Side-chain changes in a minibinder against a Bacillota winged helix protein

The surface this binder covers is a largely helical face of a winged helix DNA-binding domain-containing protein from Bacillota. One part, early in the target's sequence, presents leucine, tyrosine and alanine side chains bordered by charged residues. The other, near the C-terminus, is a helical strip of leucine, methionine, isoleucine and valine. The binder is a 69-residue minibinder that lays two helices across this face. All structures and binding changes here come from a computational model assessing predicted interfaces, and none is measured.

Target sequence: MAERSNKQPEIDKIIHERTRLLILSYLAAGEVSRVSFTELKEKLELTAGNLSVHLRNLEDAGYVKISKRIVGRKPATSVIITTEGMTALNKYLAEMERLINQVKSSGDTEGGV

Starting binder: SEEEEEIEEIIEIAEEYKEILADTIAVLVKREEEEGGGKRLRRLIKYLSILKSLFEEAIEALEEKRRQQ

The predicted pose of the binder on its target:
Amino acid sequence: MAERSNKQPEIDKIIHERTRLLILSYLAAGEVSRVSFTELKEKLELTAGNLSVHLRNLEDAGYVKISKRIVGRKPATSVIITTEGMTALNKYLAEMERLINQVKSSGDTEGGV
Amino acid sequence: SEEEEEIEEIIEIAEEYKEILADTIAVLVKREEEEGGGKRLRRLIKYLSILKSLFEEAIEALEEKRRQQ
Repeated sequence: MAERSNKQPEIDKIIHERTRLLILSYLAAGEVSRVSFTELKEKLELTAGNLSVHLRNLEDAGYVKISKRIVGRKPATSVIITTEGMTALNKYLAEMERLINQVKSSGDTEGGV
Repeated sequence: SEEEEEIEEIIEIAEEYKEILADTIAVLVKREEEEGGGKRLRRLIKYLSILKSLFEEAIEALEEKRRQQ
């Protein structure tokens, strides 16, 4: 996607959005990569509609998987970060680090980095 | 000047990234305080904090460069 832009930086526009970065980071931080929709909504302080839209975007990109099942007699929705999502998040953060270090190096005289 | 305008635009963009990182860190730190944290959570908080510091340093350097223009 960003690669189709001329010589623009390779910033993942799916991840470079406040709410989607929050979602992926929250999912990636856990020892278990599965988190309920309710937990995400409450912890990230989102409306259900807002969360649903962002999760759809992430699922369309392949970065999360939305799983629905019945627990007892009620449907339960959970979200799992995929391997592709973990890789994309790590790449996004590394690209941010690389770009900002380039900016710092242009003003930095230490040389021995 | 045109160079001053470019520097100011870069500063605004860098501040936006810094704010996004700060919001993400705050959510994760609150999770650690309320639930305790595993190694992944603590590692991510540390990495994001390092990134935020890099943006802060870059903004300071750019602001100094702008003043010397």

Each round changes the reference, meaning the best design so far, and is compared with it. Changes are always made in the binder.

Round 1 makes V27L in the first helix, where Val27 rests against the target's Leu22 and Tyr26. The variant's predicted grip on the target is tighter than before. Leu27 keeps both partners and also reaches target Lys43 and Leu44, so the longer side chain probably fills space that valine leaves open. V27L enters the reference.

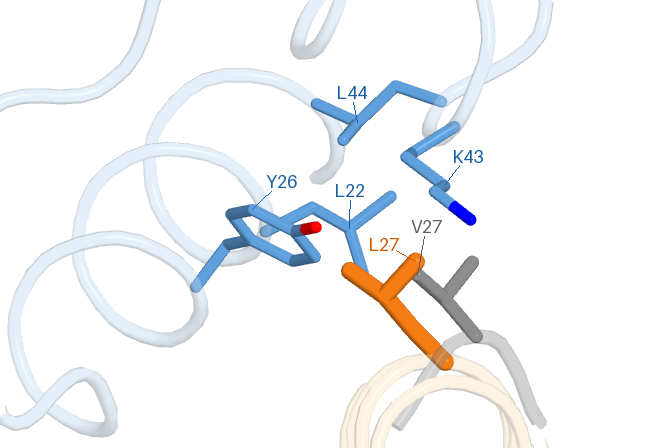
V27L with target Leu22, Tyr26, Lys43 and Leu44, showing the old side chain in gray, the new one in orange and the target's residues in blue. Dashes in these pictures mark polar contacts in a single prediction; some don't hold up in repeat predictions, and the text doesn't count them.

Round 2 combines E35Q, R40K and L54R. Binder Glu35 forms a salt bridge with target Lys43, close to the like-charged Glu39. Arg40 hydrogen-bonds to the backbone of target Ala28 and touches Ala29, while Leu54 lies on target Ile100. Under these changes, the interface is predicted to become far weaker. Gln35 and Lys40 only graze the target, Arg54 stays on Ile100, and binder Leu41 loses its backbone hydrogen bond to target Ala29. The polar losses may add up, but no single change can be blamed. The reference stays.

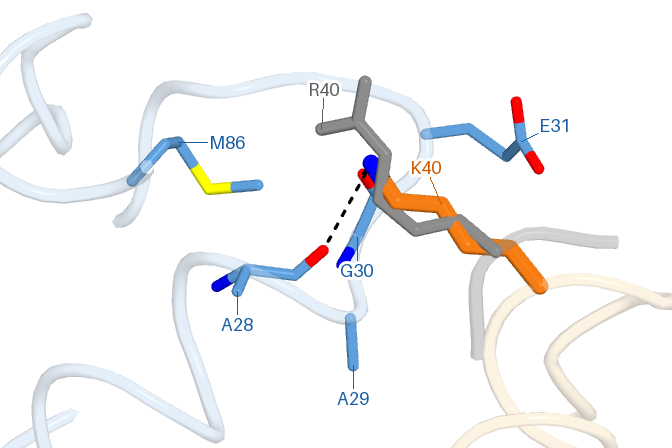
R40K with target Ala28, Ala29, Gly30, Glu31 and Met86.

Round 3 makes Y17A, at a first-helix tyrosine that contacts the target's His16, Met96 and Leu99. Relative to the reference, this is predicted to be a much poorer binder. Ala17 scarcely reaches His16 and Met96, and new contacts from binder Glu16 and Ile20 do not compensate. The large ring likely matters because it spans both parts of the target surface. Tyr17 is retained.

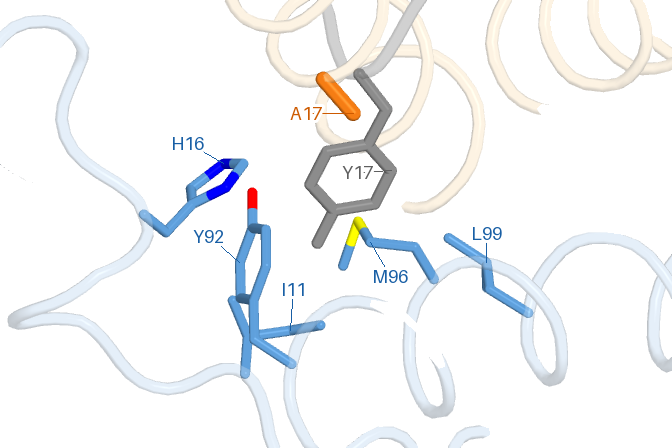
Y17A with target Ile11, His16, Tyr92, Met96 and Leu99.

Round 4 brings E6K, I10Q and A58L. Binder Glu6 has no steady partner, Ile10 touches target Val103, and Ala58, in the second helix, touches target Ile100. The predicted outcome for binding is an improvement. Leu58 covers both Ile100 and Val103, whereas Gln10 only brushes Val103 and Lys6 makes no lasting contact. Extra nonpolar burial by Leu58 is a plausible explanation, although it is not tested alone. All three changes are carried forward.

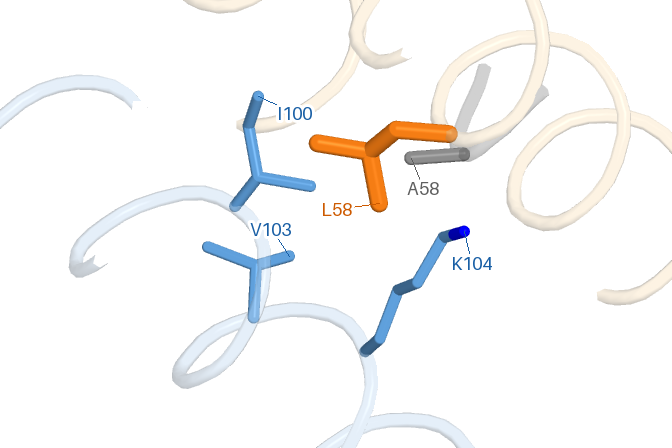
A58L with target Ile100, Val103 and Lys104.

Round 5 pairs L28N with F55L. Binder Leu28 sits against target Ser25, and Phe55 against target Met96 and Ile100. The direction of predicted binding is downward. Asn28 gains a hydrogen bond to Ser25, but Leu55 no longer reaches Met96, and the binder's hold around target Ala29 loosens. A new hydrogen bond may not repay the cost of taking an amide out of water and giving up nonpolar contact. Neither change is kept.

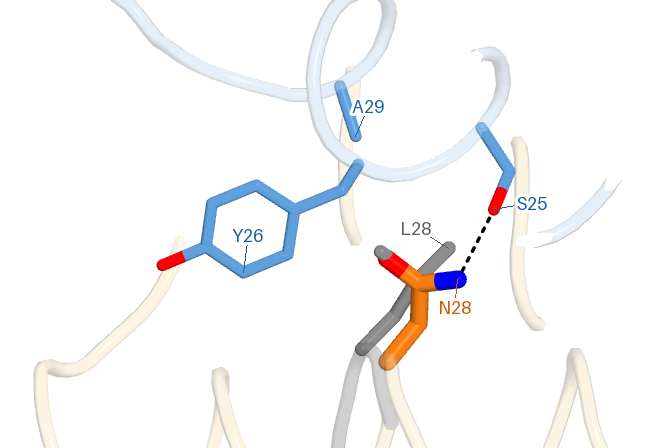
L28N with target Ser25, Tyr26 and Ala29.

Round 6 tries R31H, E34D and R40L. Binder Arg31 lies on target Tyr26 and hydrogen-bonds to its backbone, Glu34 pairs with target Lys43, and Arg40 now only skims the target's Ala28 to Glu31 stretch and Met86. For this variant, the modelled association is strongly disfavored relative to the reference. His31 still touches Tyr26 but lacks the hydrogen bond, Asp34 loses the salt bridge, and Leu40 has no stable contact. The shorter side chains seem unable to span the distance to these polar partners. The set is discarded.

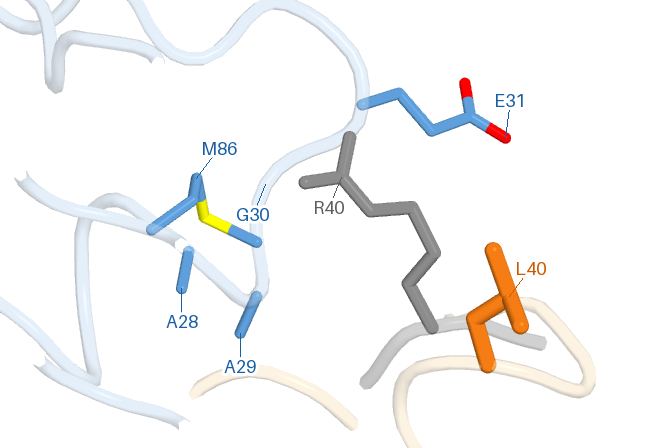
R40L with target Ala28, Ala29, Gly30, Glu31 and Met86.

Round 7 makes Q10E, where the binder's glutamine lightly touches target Val103. The computed grip is no tighter or looser than before. Glu10 settles against Val103, and binder Glu16 gains a hydrogen bond to target His16. Position 10 appears peripheral enough to accept either an amide or an acid. The reference keeps Gln10.

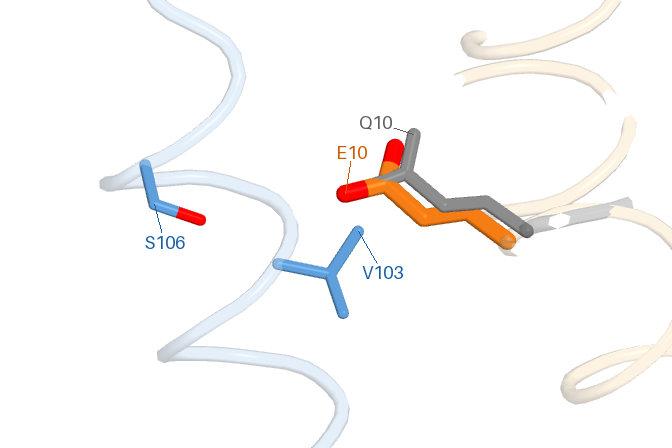
Q10E with target Val103 and Ser106.

Round 8 combines Y17I, R40M and E57Y. Binder Tyr17 contacts target His16, Met96 and Leu99, while Arg40 is loosely placed near the target's Gly30 loop and Glu57 just reaches target Lys104. Under these changes, the interface is expected to become far weaker. The model cannot place the binder reliably, so there are no new contacts to interpret. Loss of the tyrosine is a reasonable suspect given round 3, though the other changes may contribute. The reference is unchanged.

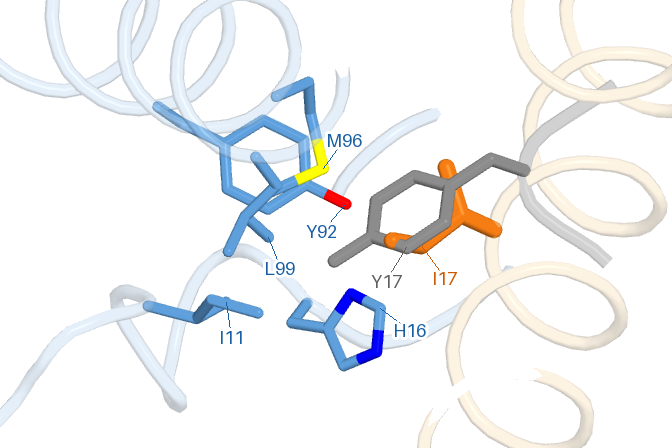
Y17I with target Ile11, His16, Tyr92, Met96 and Leu99.

Round 9 makes L44K in the second helix, where binder Leu44 covers target Ser25 and Ala29. Compared with the reference, the model finds this a much poorer binder. Lys44 keeps only Ala29, and binder Leu28 also comes away from Ser25. The likely cost is a charged group in a close-fitting spot with no acidic partner. The leucine stays.

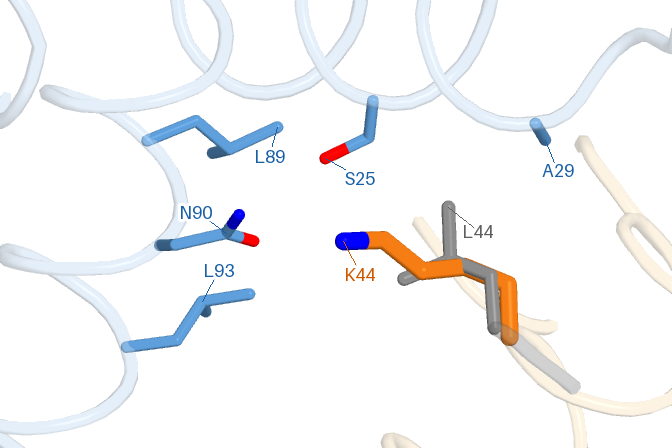
L44K with target Ser25, Ala29, Leu89, Asn90 and Leu93.

Round 10 makes L51I. Binder Leu51 lies across the target's Leu93, Met96 and Glu97. The computed outcome for binding is a decline. Ile51 holds on to Leu93 alone. The two residues are equal in size, so shape is the probable cause: isoleucine branches nearer the backbone and carries less bulk at its tip. The change is dropped.

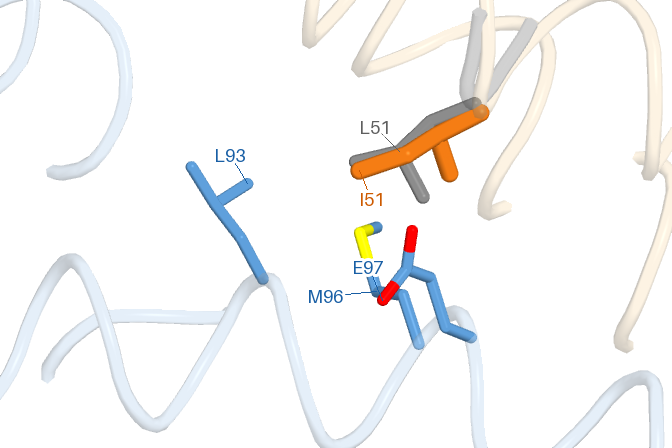
L51I with target Leu93, Met96 and Glu97.

Round 11 pairs R31L with L44I. Binder Arg31 has its contact and backbone hydrogen bond with target Tyr26, and binder Leu44 rests on target Ser25 and Ala29. Predicted binding moves sharply downward. Leu31 touches the target's Tyr26 and Lys43, but the hydrogen bond is gone, as is the salt bridge from binder Glu34 to Lys43. Ile44 shifts to target Ala28 and Ala29. The polar losses echo round 6, suggesting that nonpolar contact cannot replace them, although the altered shape at position 44 may also count. Both changes are set aside.

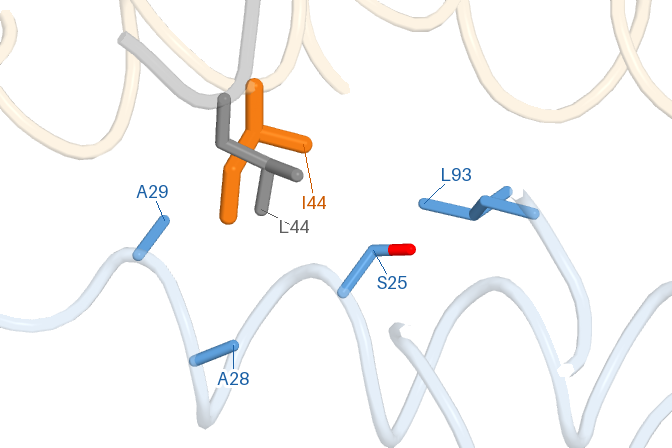
L44I with target Ser25, Ala28, Ala29 and Leu93.

Round 12 tries L27F, K39T and F55I. Binder Leu27 sits among target Leu22, Tyr26, Lys43 and Leu44. Lys39 grazes target Glu31, and Phe55 covers target Met96 and Ile100. The variant's modelled grip is looser than before. Phe27 finds no additional partner, Thr39 has no steady contact, and Ile55 loses Met96 just as Leu55 does in round 5. That repetition hints that position 55 needs the ring's reach, but crowding by Phe27 is also possible. The reference stands.

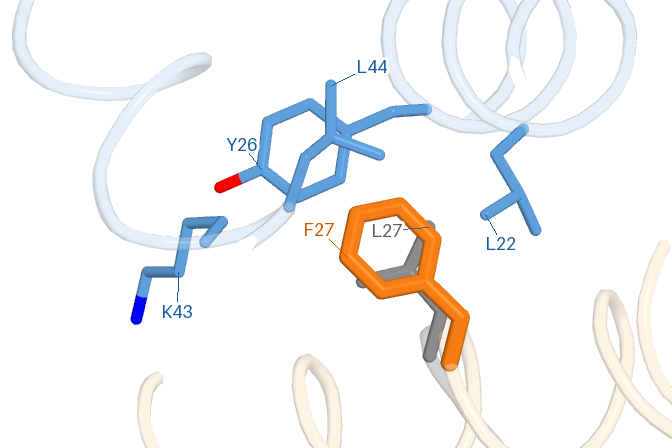
L27F with target Leu22, Tyr26, Lys43 and Leu44.

Round 13 combines E16G, K39M and L54Y. Binder Glu16 and Lys39 make glancing contact with target His16 and Glu31 respectively, and Leu54 lies on target Ile100. Under these changes, the predicted interface becomes neither stronger nor weaker. Gly16 loses touch with the target, Met39 remains marginal, and Tyr54 keeps Ile100. These positions seem tolerant, unless opposing effects cancel. Nothing is carried forward.

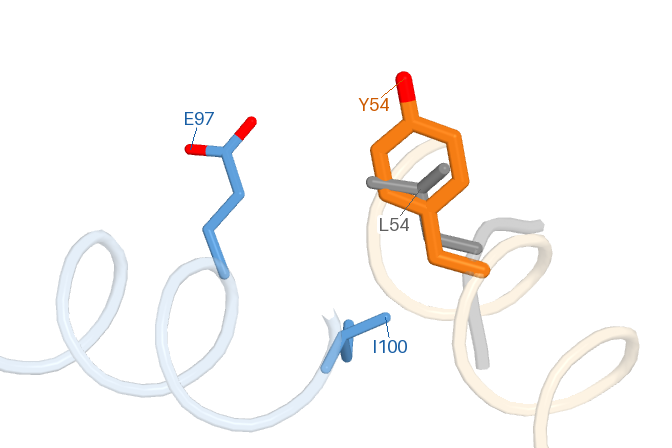
L54Y with target Glu97 and Ile100.

Round 14 makes R40K alone, with binder Arg40 skimming target Ala28 to Glu31 and Met86. Relative to the reference, the result is predicted to be an equivalent binder. Lys40 hydrogen-bonds to the backbone of target Gly30, while binder Leu41 loses its backbone bond to target Ala29. Either long, basic residue apparently serves, which suggests that the decline in round 2 involves the other changes or their combination. Arg40 remains.

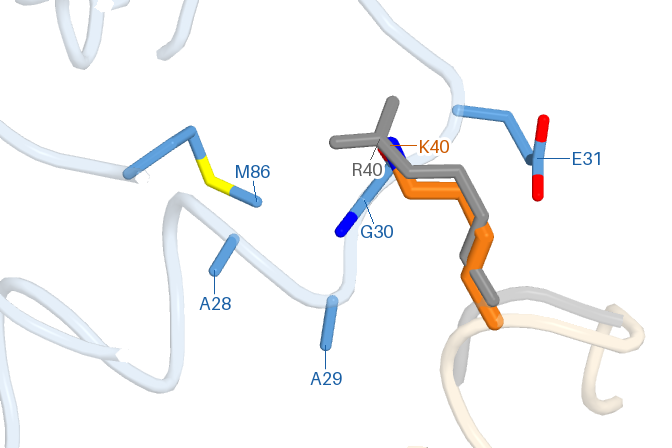
R40K with target Ala28, Ala29, Gly30, Glu31 and Met86.

Round 15 brings E35H, Y47N and K65D. Binder Glu35 pairs with target Lys43, Tyr47 lies along target Leu93 and Glu97, and Lys65 brushes target Gly107. The expected outcome for binding is a decline. His35 gives up the salt bridge, Asn47 hardly reaches Leu93, and Asp65 has no steady partner. Any relief from moving an acid away from target Glu39 seems outweighed, though the losses cannot be ranked. None of the changes is adopted.

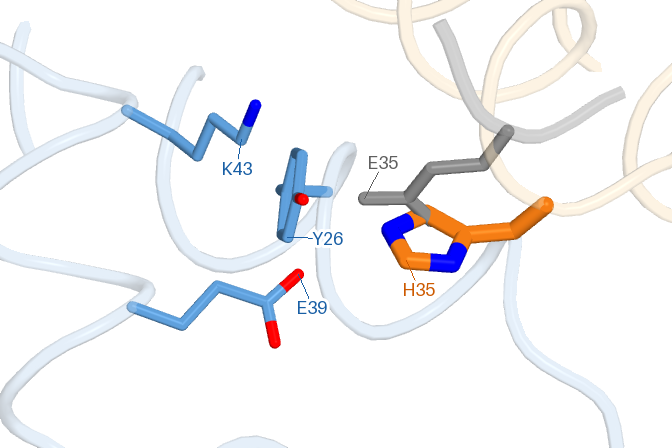
E35H with target Tyr26, Glu39 and Lys43.

Round 16 makes L41K near the start of the second helix. Binder Leu41 rests on target Ala29, and their backbones share a hydrogen bond. The computed direction for binding is downward. Lys41 still touches Ala29, but the backbone bond disappears, along with binder Leu44's contact with Ala29 and Glu35's salt bridge to target Lys43. Since round 14 tolerates losing that backbone bond, poorer nonpolar cover of Ala29 may be the larger problem. Leu41 is retained.

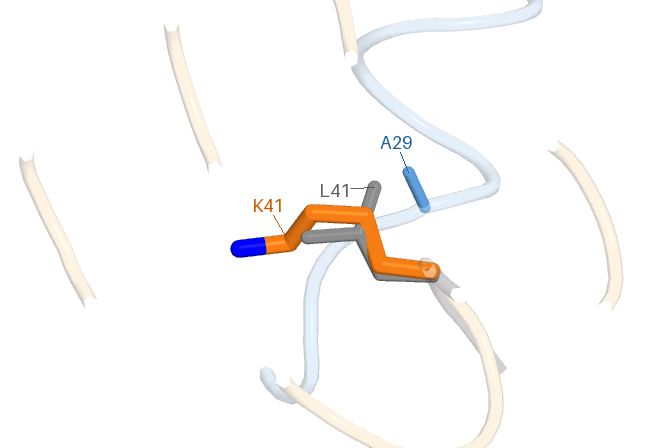
L41K with target Ala29.

Round 17 pairs I20L with L48M. Binder Ile20 touches target Leu21, and Leu48 touches target Leu93. For the binder carrying both, predicted association is favored over the reference. Leu20 now lies against target Arg18, Met48 stays on Leu93, and binder Glu16 gains a hydrogen bond to target His16, while contacts with target Ser25 and Glu97 are lost elsewhere. These exchanges do not clearly explain the gain or assign it to either change. Both join the reference.

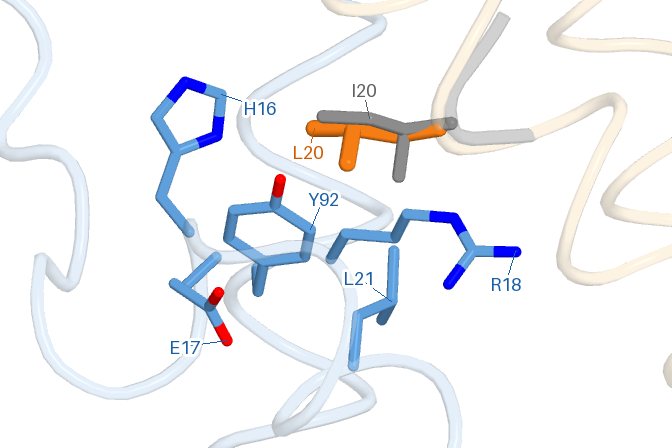
I20L with target His16, Glu17, Arg18, Leu21 and Tyr92.

Round 18 tries T24A, L41I and L54R. Binder Thr24, Leu41 and Leu54 sit on target Leu22, Ala29 and Ile100 respectively. The predicted grip is no tighter or looser than before. Ala24 largely lets go of Leu22, and Ile41 preserves both the contact and the backbone bond with Ala29. Arg54 keeps Ile100 and adds a salt bridge to target Glu97 and a hydrogen bond to target Asn101, but approaches the target's positive Lys104. Binder Glu35 also loses its salt bridge. Gains and losses may cancel, and the reference stays.

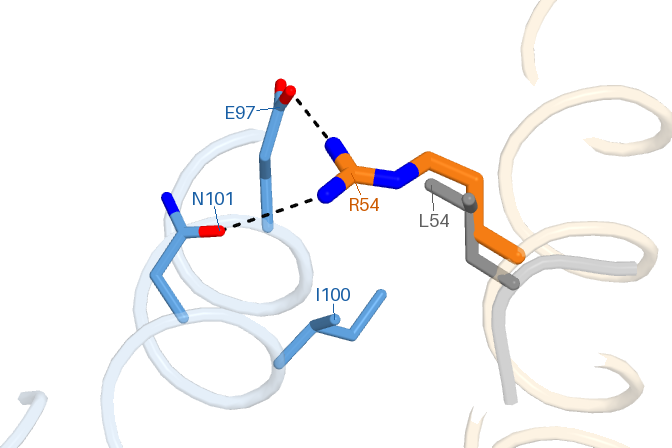
L54R with target Glu97, Ile100 and Asn101.

Round 19 makes L58Y, where binder Leu58 covers target Ile100 and Val103. Under L58Y, the modelled interface becomes neither stronger nor weaker. Tyr58 keeps both partners and adds target Lys104, while binder Gln10 slips off Val103 and Glu16 loses its hydrogen bond to target His16. Leucine probably already covers the useful nonpolar surface here, and it is kept.

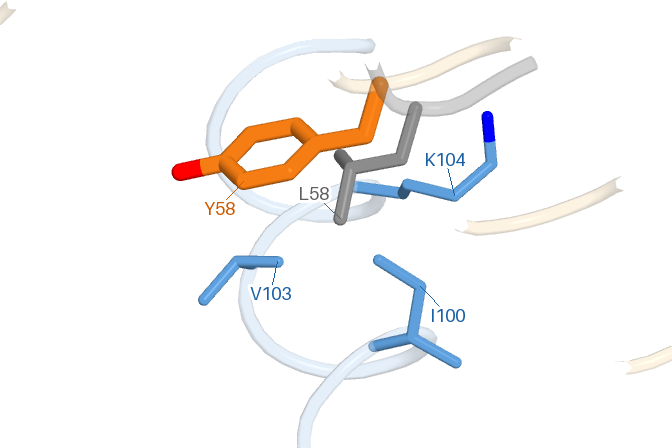
L58Y with target Ile100, Val103 and Lys104.

The best design overall is the reference from round 17, which carries E6K, I10Q, I20L, V27L, L48M and A58L. It is predicted to bind far better than the starting design, and its interface is modelled with confidence.

Final binder: SEEEEKIEEQIEIAEEYKELLADTIALLVKREEEEGGGKRLRRLIKYMSILKSLFEELIEALEEKRRQQ

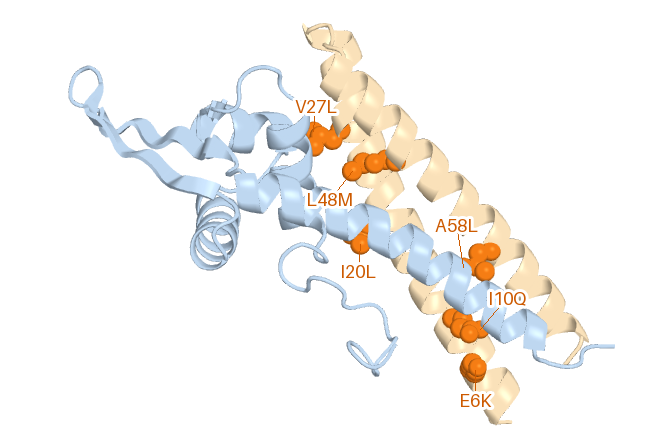
The whole final complex, with the target in pale blue, the binder in pale orange and the side chains that differ from the start as orange spheres.

The predictions favor a binder that covers both parts of this surface with well-fitted, mostly nonpolar side chains. The clearest evidence comes from single changes: a large aromatic Tyr17 spanning target His16, Met96 and Leu99, Leu27 reaching from target Leu22 and Tyr26 to Lys43 and Leu44, binder Leu41 and Leu44 around target Ala29, and Leu51 across target Leu93 and Met96. Combined changes lend weaker support to binder Phe55 over target Met96 and Ile100, Leu58 over target Ile100 and Val103, and the binder's Leu20 and Met48 together.

At the rim, the predictions appear to favor long polar side chains, particularly binder Arg31 reaching the backbone of target Tyr26 and binder Glu34 reaching target Lys43. Position 40 accepts arginine or lysine, position 58 accepts leucine or tyrosine, and positions 10 and 54 seem to allow some variety. The predictions disfavor shrinking the binder's aromatic residues, placing lysine at 41 or 44, shortening the side chains at 31 and 34, and assuming that isoleucine can replace leucine at 51. Added contacts at the edge do not by themselves improve predicted binding.